User: The target is an Activator of Hsp90 ATPase homologue 1/2-like C-terminal domain-containing protein from the Bacteroidota/Chlorobiota group.

Target: MDSFELTCVFPVSASYLYNAWLDSETHSLFTGGMAAIEPRIDSYFTAWNGYITGKIVELDPPKRILMHWRTTDFPAEAENSLLELTLEEISSGCQLTLRHTEIPKGQGSQYLKGWDLHYFIPMKVYFSTLLN

Starting nanobody: EVQLVESGGGLVQPGGSLRLSCAASGGFSSSALVGWFRQAPGKEREFVAAIRLRNGGTAYADSVKGRFTISADNSKNTAYLQMNSLKPEDTAVYYCAKLEYGRIDDWGQGTLVTVSS

Folding the sequences together gives this model.
């Protein structure tokens, strides 16, 4: 199993980021792919036109989201990975800590790069427009 | 299918400027997110700058912030990277790409920028 942790700072409140992640329209806008997600424990979600699927496991608004998470690149028999987002208010905005564990062996570097390219960069771009 | 073509590279002295262009043959969608990346010999491709065409939101790598400016002209289906105060460390092949999931595996040939005295 592969695992990693990433940290990124965004110029919005933790509450704003929490709600944006869990909103179908906003999640779709910042990734550029269709998402269907709602802030309800045990609900299933999709993102990036179905490439990503999973289930909400725990919610602690606005501080924490725990999800089972997989992609179409997971082996058919693999268990879902575990994705934890923790959000901390800081003076310059919100610090997001993304901990991704139980990843199929050999796929960790793919998702490490993917979070940066397909989530953090697009999210920074999206949130930059809210400062105007 | 949209094809992206980079241009504007060349040889420039340290402290000089260049403007790179990224043209889309089929045009950009209003929601497109366009990015510039670069790869120096023997190094991994790295992020430089990105712009969301619909609203002009931008992001920059720390190494270029304050020196490079990304922009777009939607009437010409073109994104630009204005590179000022160029340093030898900026020498690389520069690529543009549409930053949508599943779309970054289609890199073009790029445009070479060499910063040398």
């Amino acid at each position: 199993m592969d695992s990693f942790e990433l940290t990124c700072v965004f110029p919005v409140s933790a509450s704003y980021l929490y709600n944006a992640w869990l909103d179908s329209e906003t999640h779709s806008l910042f990734t550029g792919g269709m998402a269907a997600i709602e802030p309800r424990i045990d609900s299933y979600f999709t993102a990036w036109n179905g490439y990503i699927t999973g289930k909400i496991v725990e919610l602690d608004p606005p501080k924490r989201i725990l999800m089972h998470w997989r992609t179409t690149d997971f082996p058919a028999e693999a268990e879902n990975s575990l994705l934890e987002l923790t959000l901390e208010e800081i003076s310059s905005g919100c610090q997001l800590t993304l901990r991704h564990t139980e990843i199929p062996k050999g796929q960790g570097s793919q998702y490490l790069k993917g979070w940066d390219l397909h989530y953090f960069i697009p999210m920074k771009v999206y949130f930059s427009t809210l400062l105007n | 299918e949209v094809q992206l073509v980079e241009s504007g590279g060349g040889l420039v002295q340290p402290g000089g400027s260049l403007r790179l262009s990224c043209a889309a043959s089929g045009g950009f969608s209003s929601s497109a997110l366009v990015g510039w990346f670069r790869q120096a010999p023997g190094k991994e491709r790295e992020f430089v700058a990105a712009i969301r065409l619909r609203n002009g939101g931008t992001a920059y790598a720390d190494s270029v912030k304050g020196r490079f400016t990304i922009s777009a002209d939607n009437s010409k289906n073109t994104a630009y990277l204005q590179m000022n105060s160029l340093k030898p460390e900026d020498t690389a092949v520069y690529y543009c790409a549409k930053l949508e999931y599943g779309r970054i595996d289609d890199w073009g040939q790029g445009t070479l920028v060499t910063v040398s005295s």

Where is the site?

Expert: The nanobody sits against the target's helical residues L117, H118, I121, P122, K124, V125 and S128, and reaches loop residue W48. Numbering is sequential along each chain, with no antibody scheme. All structures and binding effects here are computed, not measured.

User: In the binder's CDR3, G102 grazes target W48 and R103 has no steady contact. What do G102S and R103W do?

Expert: Predicted affinity is higher, making this mutant the running best. S102 makes a backbone hydrogen bond to target H118, and W103 packs against Y51, W69, Y111, G114, W115, H118 and Y119. That aromatic pocket probably suits an indole ring, though the replacements share the credit.

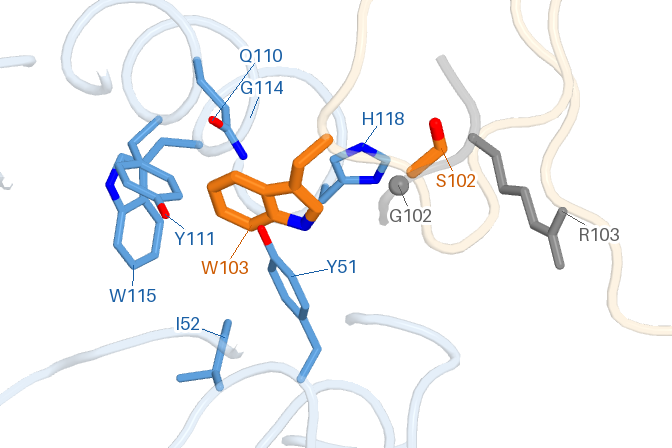
R103W and G102S near target Y51, Y111, W115 and H118, with old side chains gray, new ones orange and target residues blue. Here and below, any dashes link polar atoms that lie close in one sampled model; the text goes by what most predictions agree on, which may be fewer bonds.

User: G57 in CDR2 skims target V125, S128 and T129. How does G57P fare?

Expert: It is predicted to be very damaging and is dropped. Proline packs on V125 and T129, but its ring may restrict the backbone unfavorably.

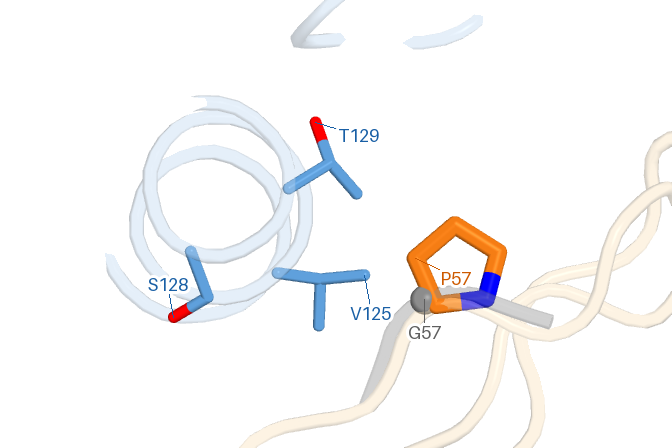
G57P with target V125, S128 and T129.

User: And R52M with L99E? R52 lightly touches target L29 through G32, P122 and V125, while L99 brushes W48, L117, H118 and I121.

Expert: The pair is far inferior by the score and is discarded. No reliable pose emerges. Placing a carboxylate beside hydrophobic residues could be costly, but either replacement may be responsible.

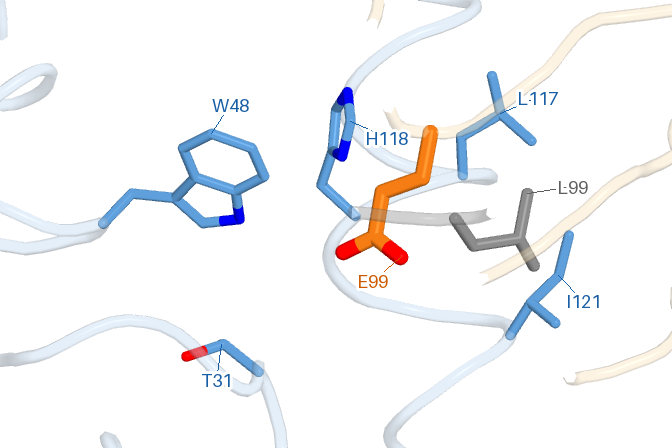
L99E with target T31, W48, L117, H118 and I121.

User: What if R52Q alone alters those light contacts?

Expert: It is expected to hurt, so arginine stays. Glutamine only grazes target V125, although binder N55 now packs on T129. The shorter side chain probably cannot reach the target's L29 to G32 stretch.

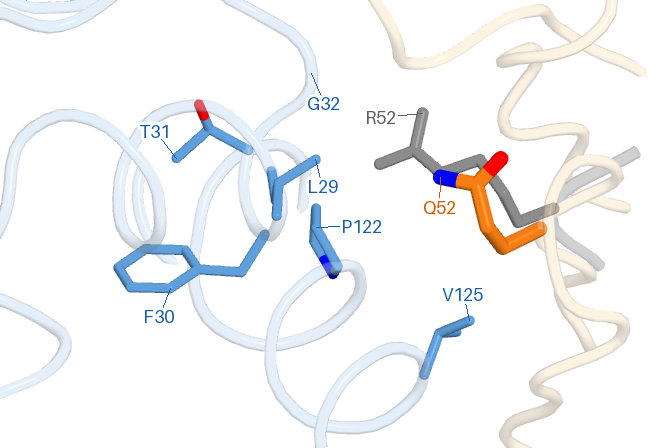
R52Q with target L29 through G32, P122 and V125.

User: N55 sits loosely by target T129, and G57 by V125, S128 and T129. What about N55G with G57L?

Expert: Predicted affinity is much lower, and neither is kept. The pose is too uncertain to read contacts from. Leucine may crowd the helix, or the new glycine may loosen CDR2.

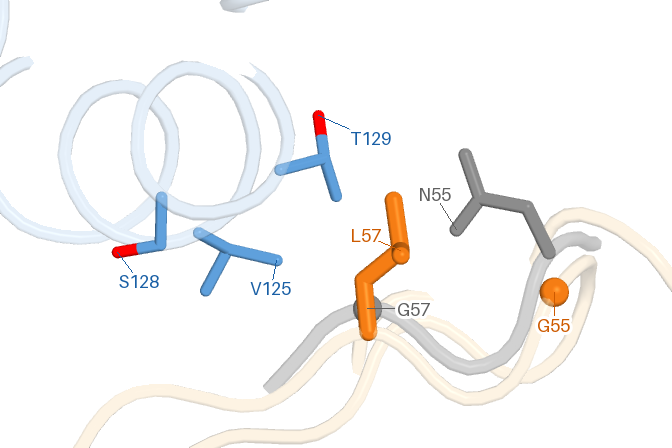
G57L and N55G with target V125, S128 and T129.

User: T58 hydrogen-bonds to target S128 through its backbone. Does T58S matter?

Expert: It is predicted to be tolerated, with essentially no change, and the running best keeps threonine. Serine makes the same bond, which presumably does not need the methyl group.

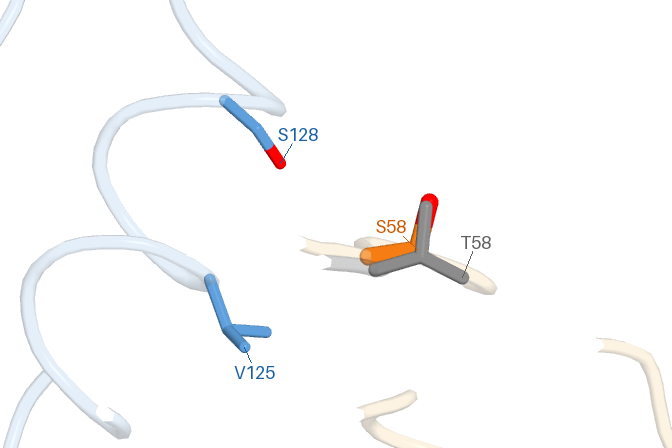
T58S with target V125 and S128.

User: Take G57A with Y101G. G57 lies lightly on the target helix, and Y101 now only brushes W48 and H118.

Expert: This mutant is superior by the score and becomes the running best. A57 grazes target V125 and T129, G101 grazes W48, and binder framework residue W107 gains packing on L117. Glycine might let CDR3 settle differently, but the two effects cannot be separated.

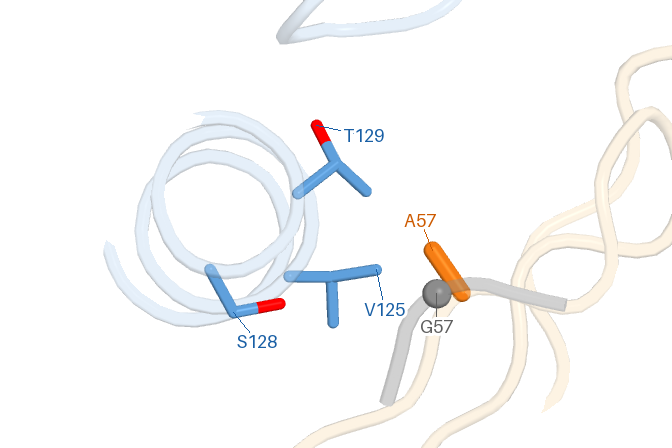
G57A with target V125, S128 and T129.

User: S31 in CDR1 just reaches target G32, and I104 now lacks a steady partner. What happens with S31N and I104S?

Expert: They are expected to help, and both carry forward. Their own contacts are unchanged, but binder R52 gains a hydrogen bond to the backbone of target T31. Any benefit seems indirect.

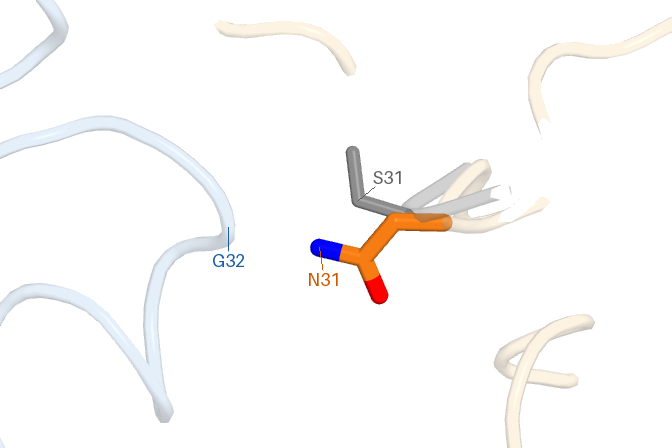
S31N with target G32.

User: Next are A50I and L99F. A50 is in faint contact with target I121 and V125, and L99 packs on L117 and I121.

Expert: The combination is predicted to be highly damaging and is left behind. I50 packs on target I121, and F99 on L117 and H118. Binder S102 gains Y51, but R52 trades its T31 bond for L29, L33 loses V125, and T58 loses S128. The added bulk may displace the binder.

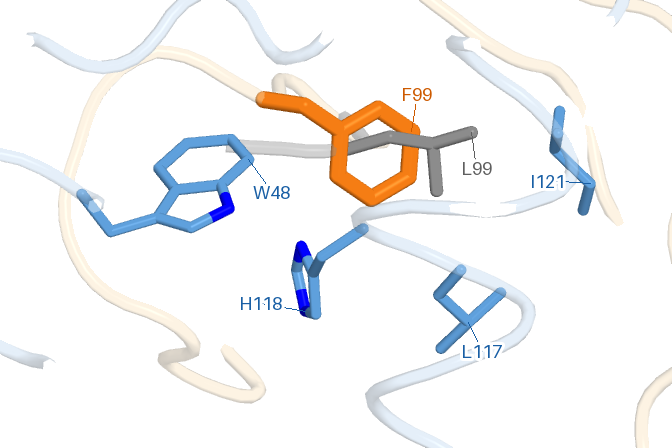
L99F with target W48, L117, H118 and I121.

User: A59 rests against target K124 and V125, and S102 now only skims H118. How about A59V with S102L?

Expert: Predicted affinity is far lower, so the running best stands. Both keep similar contacts, and binder L99 gains a backbone bond to target H118, but the bonds from R52 to T31 and T58 to S128 disappear. Valine may push CDR2 away, though leucine could contribute.

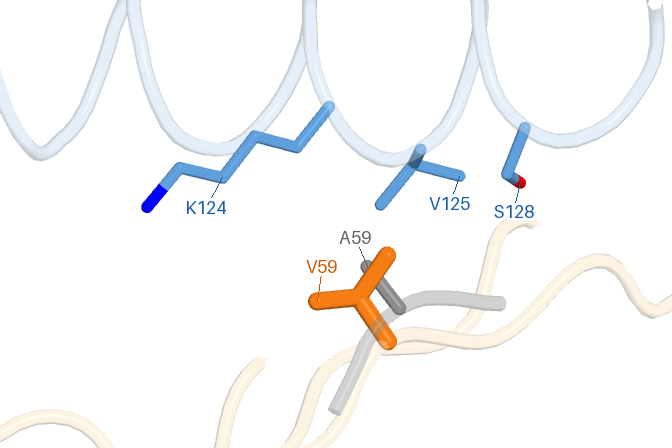
A59V with target K124, V125 and S128.

User: D105 has no steady contact with the target. What does D105E do?

Expert: It is predicted to be advantageous and joins the running best. Glutamate packs on target L117 and H118 and hydrogen-bonds to H118, probably because the extra methylene gives it reach. Binder S102 also gains hydrogen bonds to N49 and the W48 backbone, while L99 loses its packing on I121.

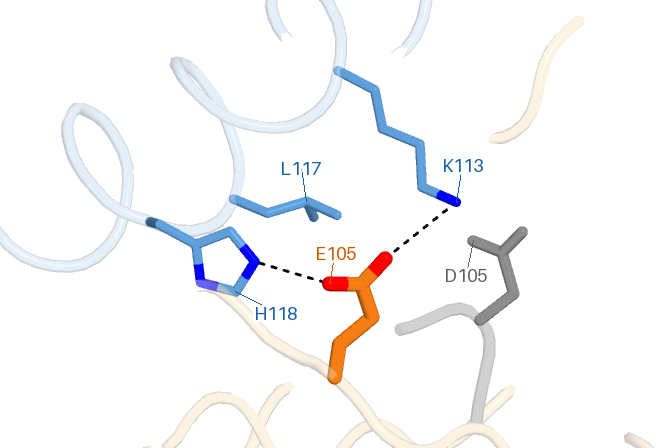
D105E with target K113, L117 and H118.

User: L33 in CDR1 packs against target P122 and V125. And L33F?

Expert: It is expected to hurt badly, and leucine remains. The ring keeps both partners, but binder R52 shifts from target T31 to L29, and S102 loses both loop bonds. The larger side chain seems to disturb the surrounding fit.

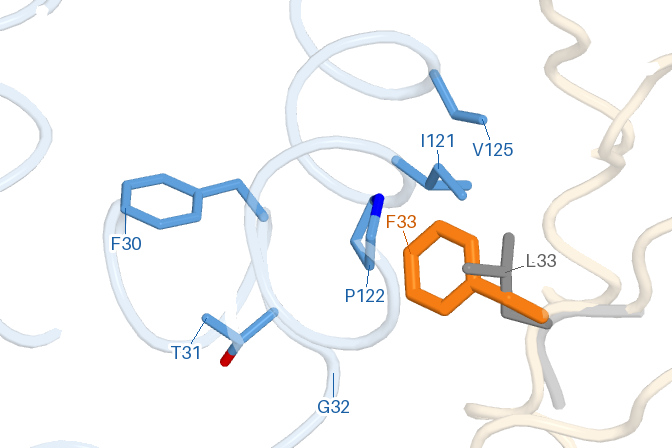
L33F with target F30, T31, G32, I121, P122 and V125.

User: Consider A50F with S102Y. A50 grazes target I121 and V125, while S102 bonds to W48 and N49 and packs on Y51.

Expert: This mutant is inferior by the score and is not retained. Binder F50 and L33 gain packing on target I121, but Y102 merely packs on N49, and W103 loses Y111. The missing serine bonds plausibly outweigh the gains.

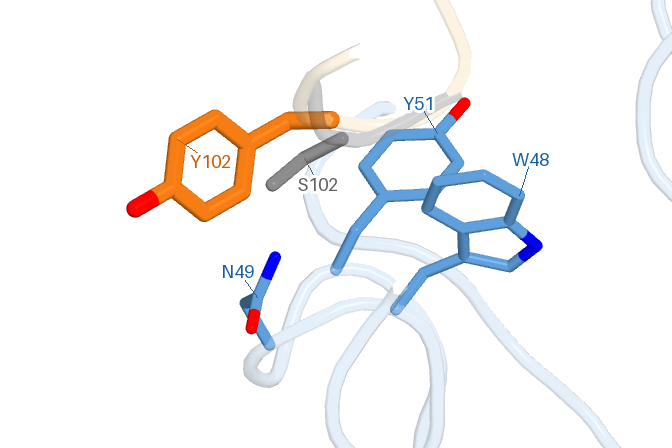
S102Y with target W48, N49 and Y51.

User: What of A59R with S104Q? A59 lies on target K124 and V125, and S104 brushes H118.

Expert: Predicted affinity is sharply lower, and both are set aside. R59 keeps its packing but brings positive charge close to target K124, which likely repels it. Q104 bonds to target D73 and binder E100 packs on W48, yet binder R52, T58 and S102 lose their bonds to T31, S128 and W48, respectively.

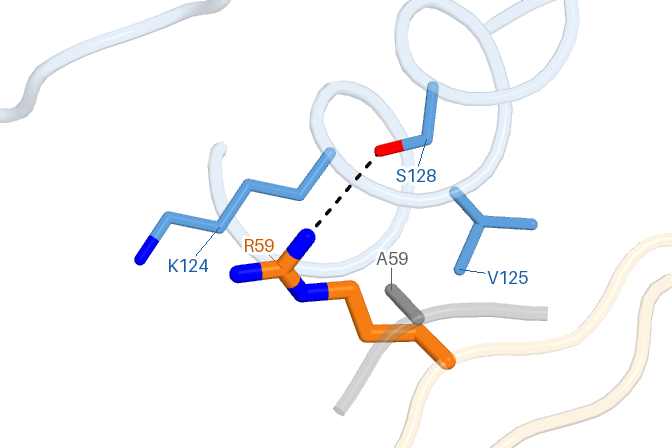
A59R with target K124, V125 and S128.

User: L99 still packs on target L117. How does L99K compare?

Expert: It is predicted to be severely damaging, so leucine stays. Lysine packs on target H118 and P122 and bonds to the T31 backbone, while binder R52 loses that partner and S102 loses both loop bonds. Lysine may compete with R52 and suit this hydrophobic spot poorly.

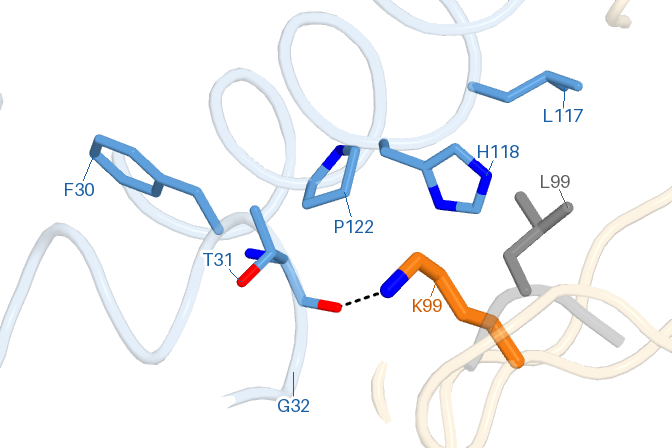
L99K with target F30, T31, G32, L117, H118 and P122.

User: W103 fills the target's aromatic pocket, now including W48 and I52, and S104 skims H118. What about W103G with S104N?

Expert: The mutant is inferior by the score and is not adopted. Both new residues only graze target H118, and binder S102 loses its loop bonds. Emptying the pocket is the likeliest cause, though it is not isolated.

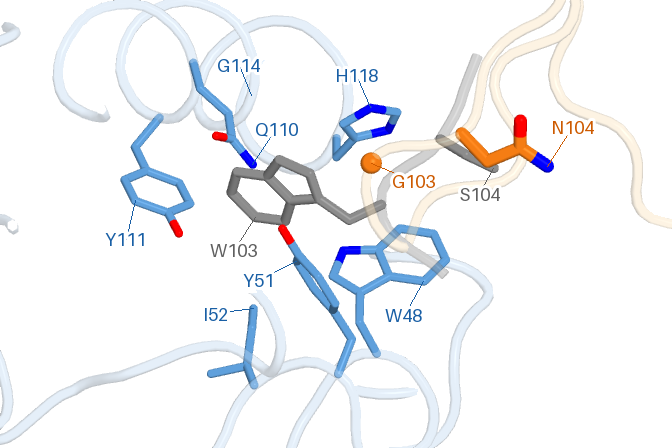
W103G and S104N with target W48, Y51, I52, Y111 and H118.

User: Which design is best overall?

Expert: The one carrying S31N, G57A, Y101G, G102S, R103W, I104S and D105E. Its predicted affinity is far higher than the start's, and its modelled interface is confident.

Final nanobody: EVQLVESGGGLVQPGGSLRLSCAASGGFSSNALVGWFRQAPGKEREFVAAIRLRNGATAYADSVKGRFTISADNSKNTAYLQMNSLKPEDTAVYYCAKLEGSWSEDWGQGTLVTVSS

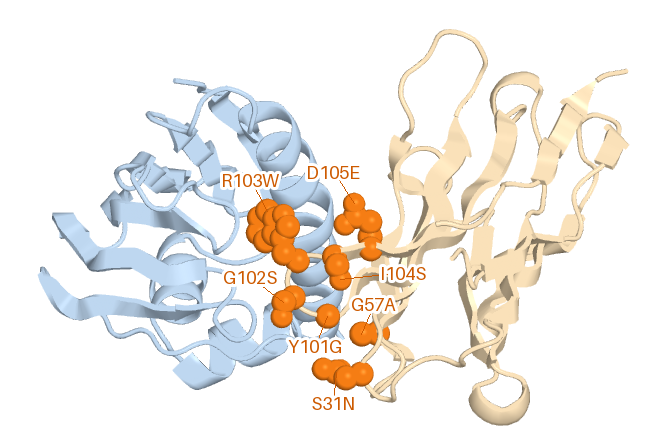
The final complex, with the target pale blue, the binder pale orange and changed side chains as orange spheres.

User: What does this target want from a binder?

Expert: The predictions favor tryptophan at binder position 103 for the aromatic pocket, serine at 102 for the target's W48 and N49 loop, and glutamate at 105 to reach H118. Binder L33, F37, F47, L99 and W107 cover the hydrophobic helix face of L117, I121, P122 and V125. Arginine at 52 reaches the target's T31 backbone, and threonine or serine at 58 holds the backbone bond to S128.

They also favor small residues at binder positions 50, 57 and 59, though most of that evidence comes from paired replacements. They argue against proline at 57, phenylalanine at 33, charge or extra bulk at 99, and positive charge near target K124. Added packing is generally not expected to help when it costs existing hydrogen bonds.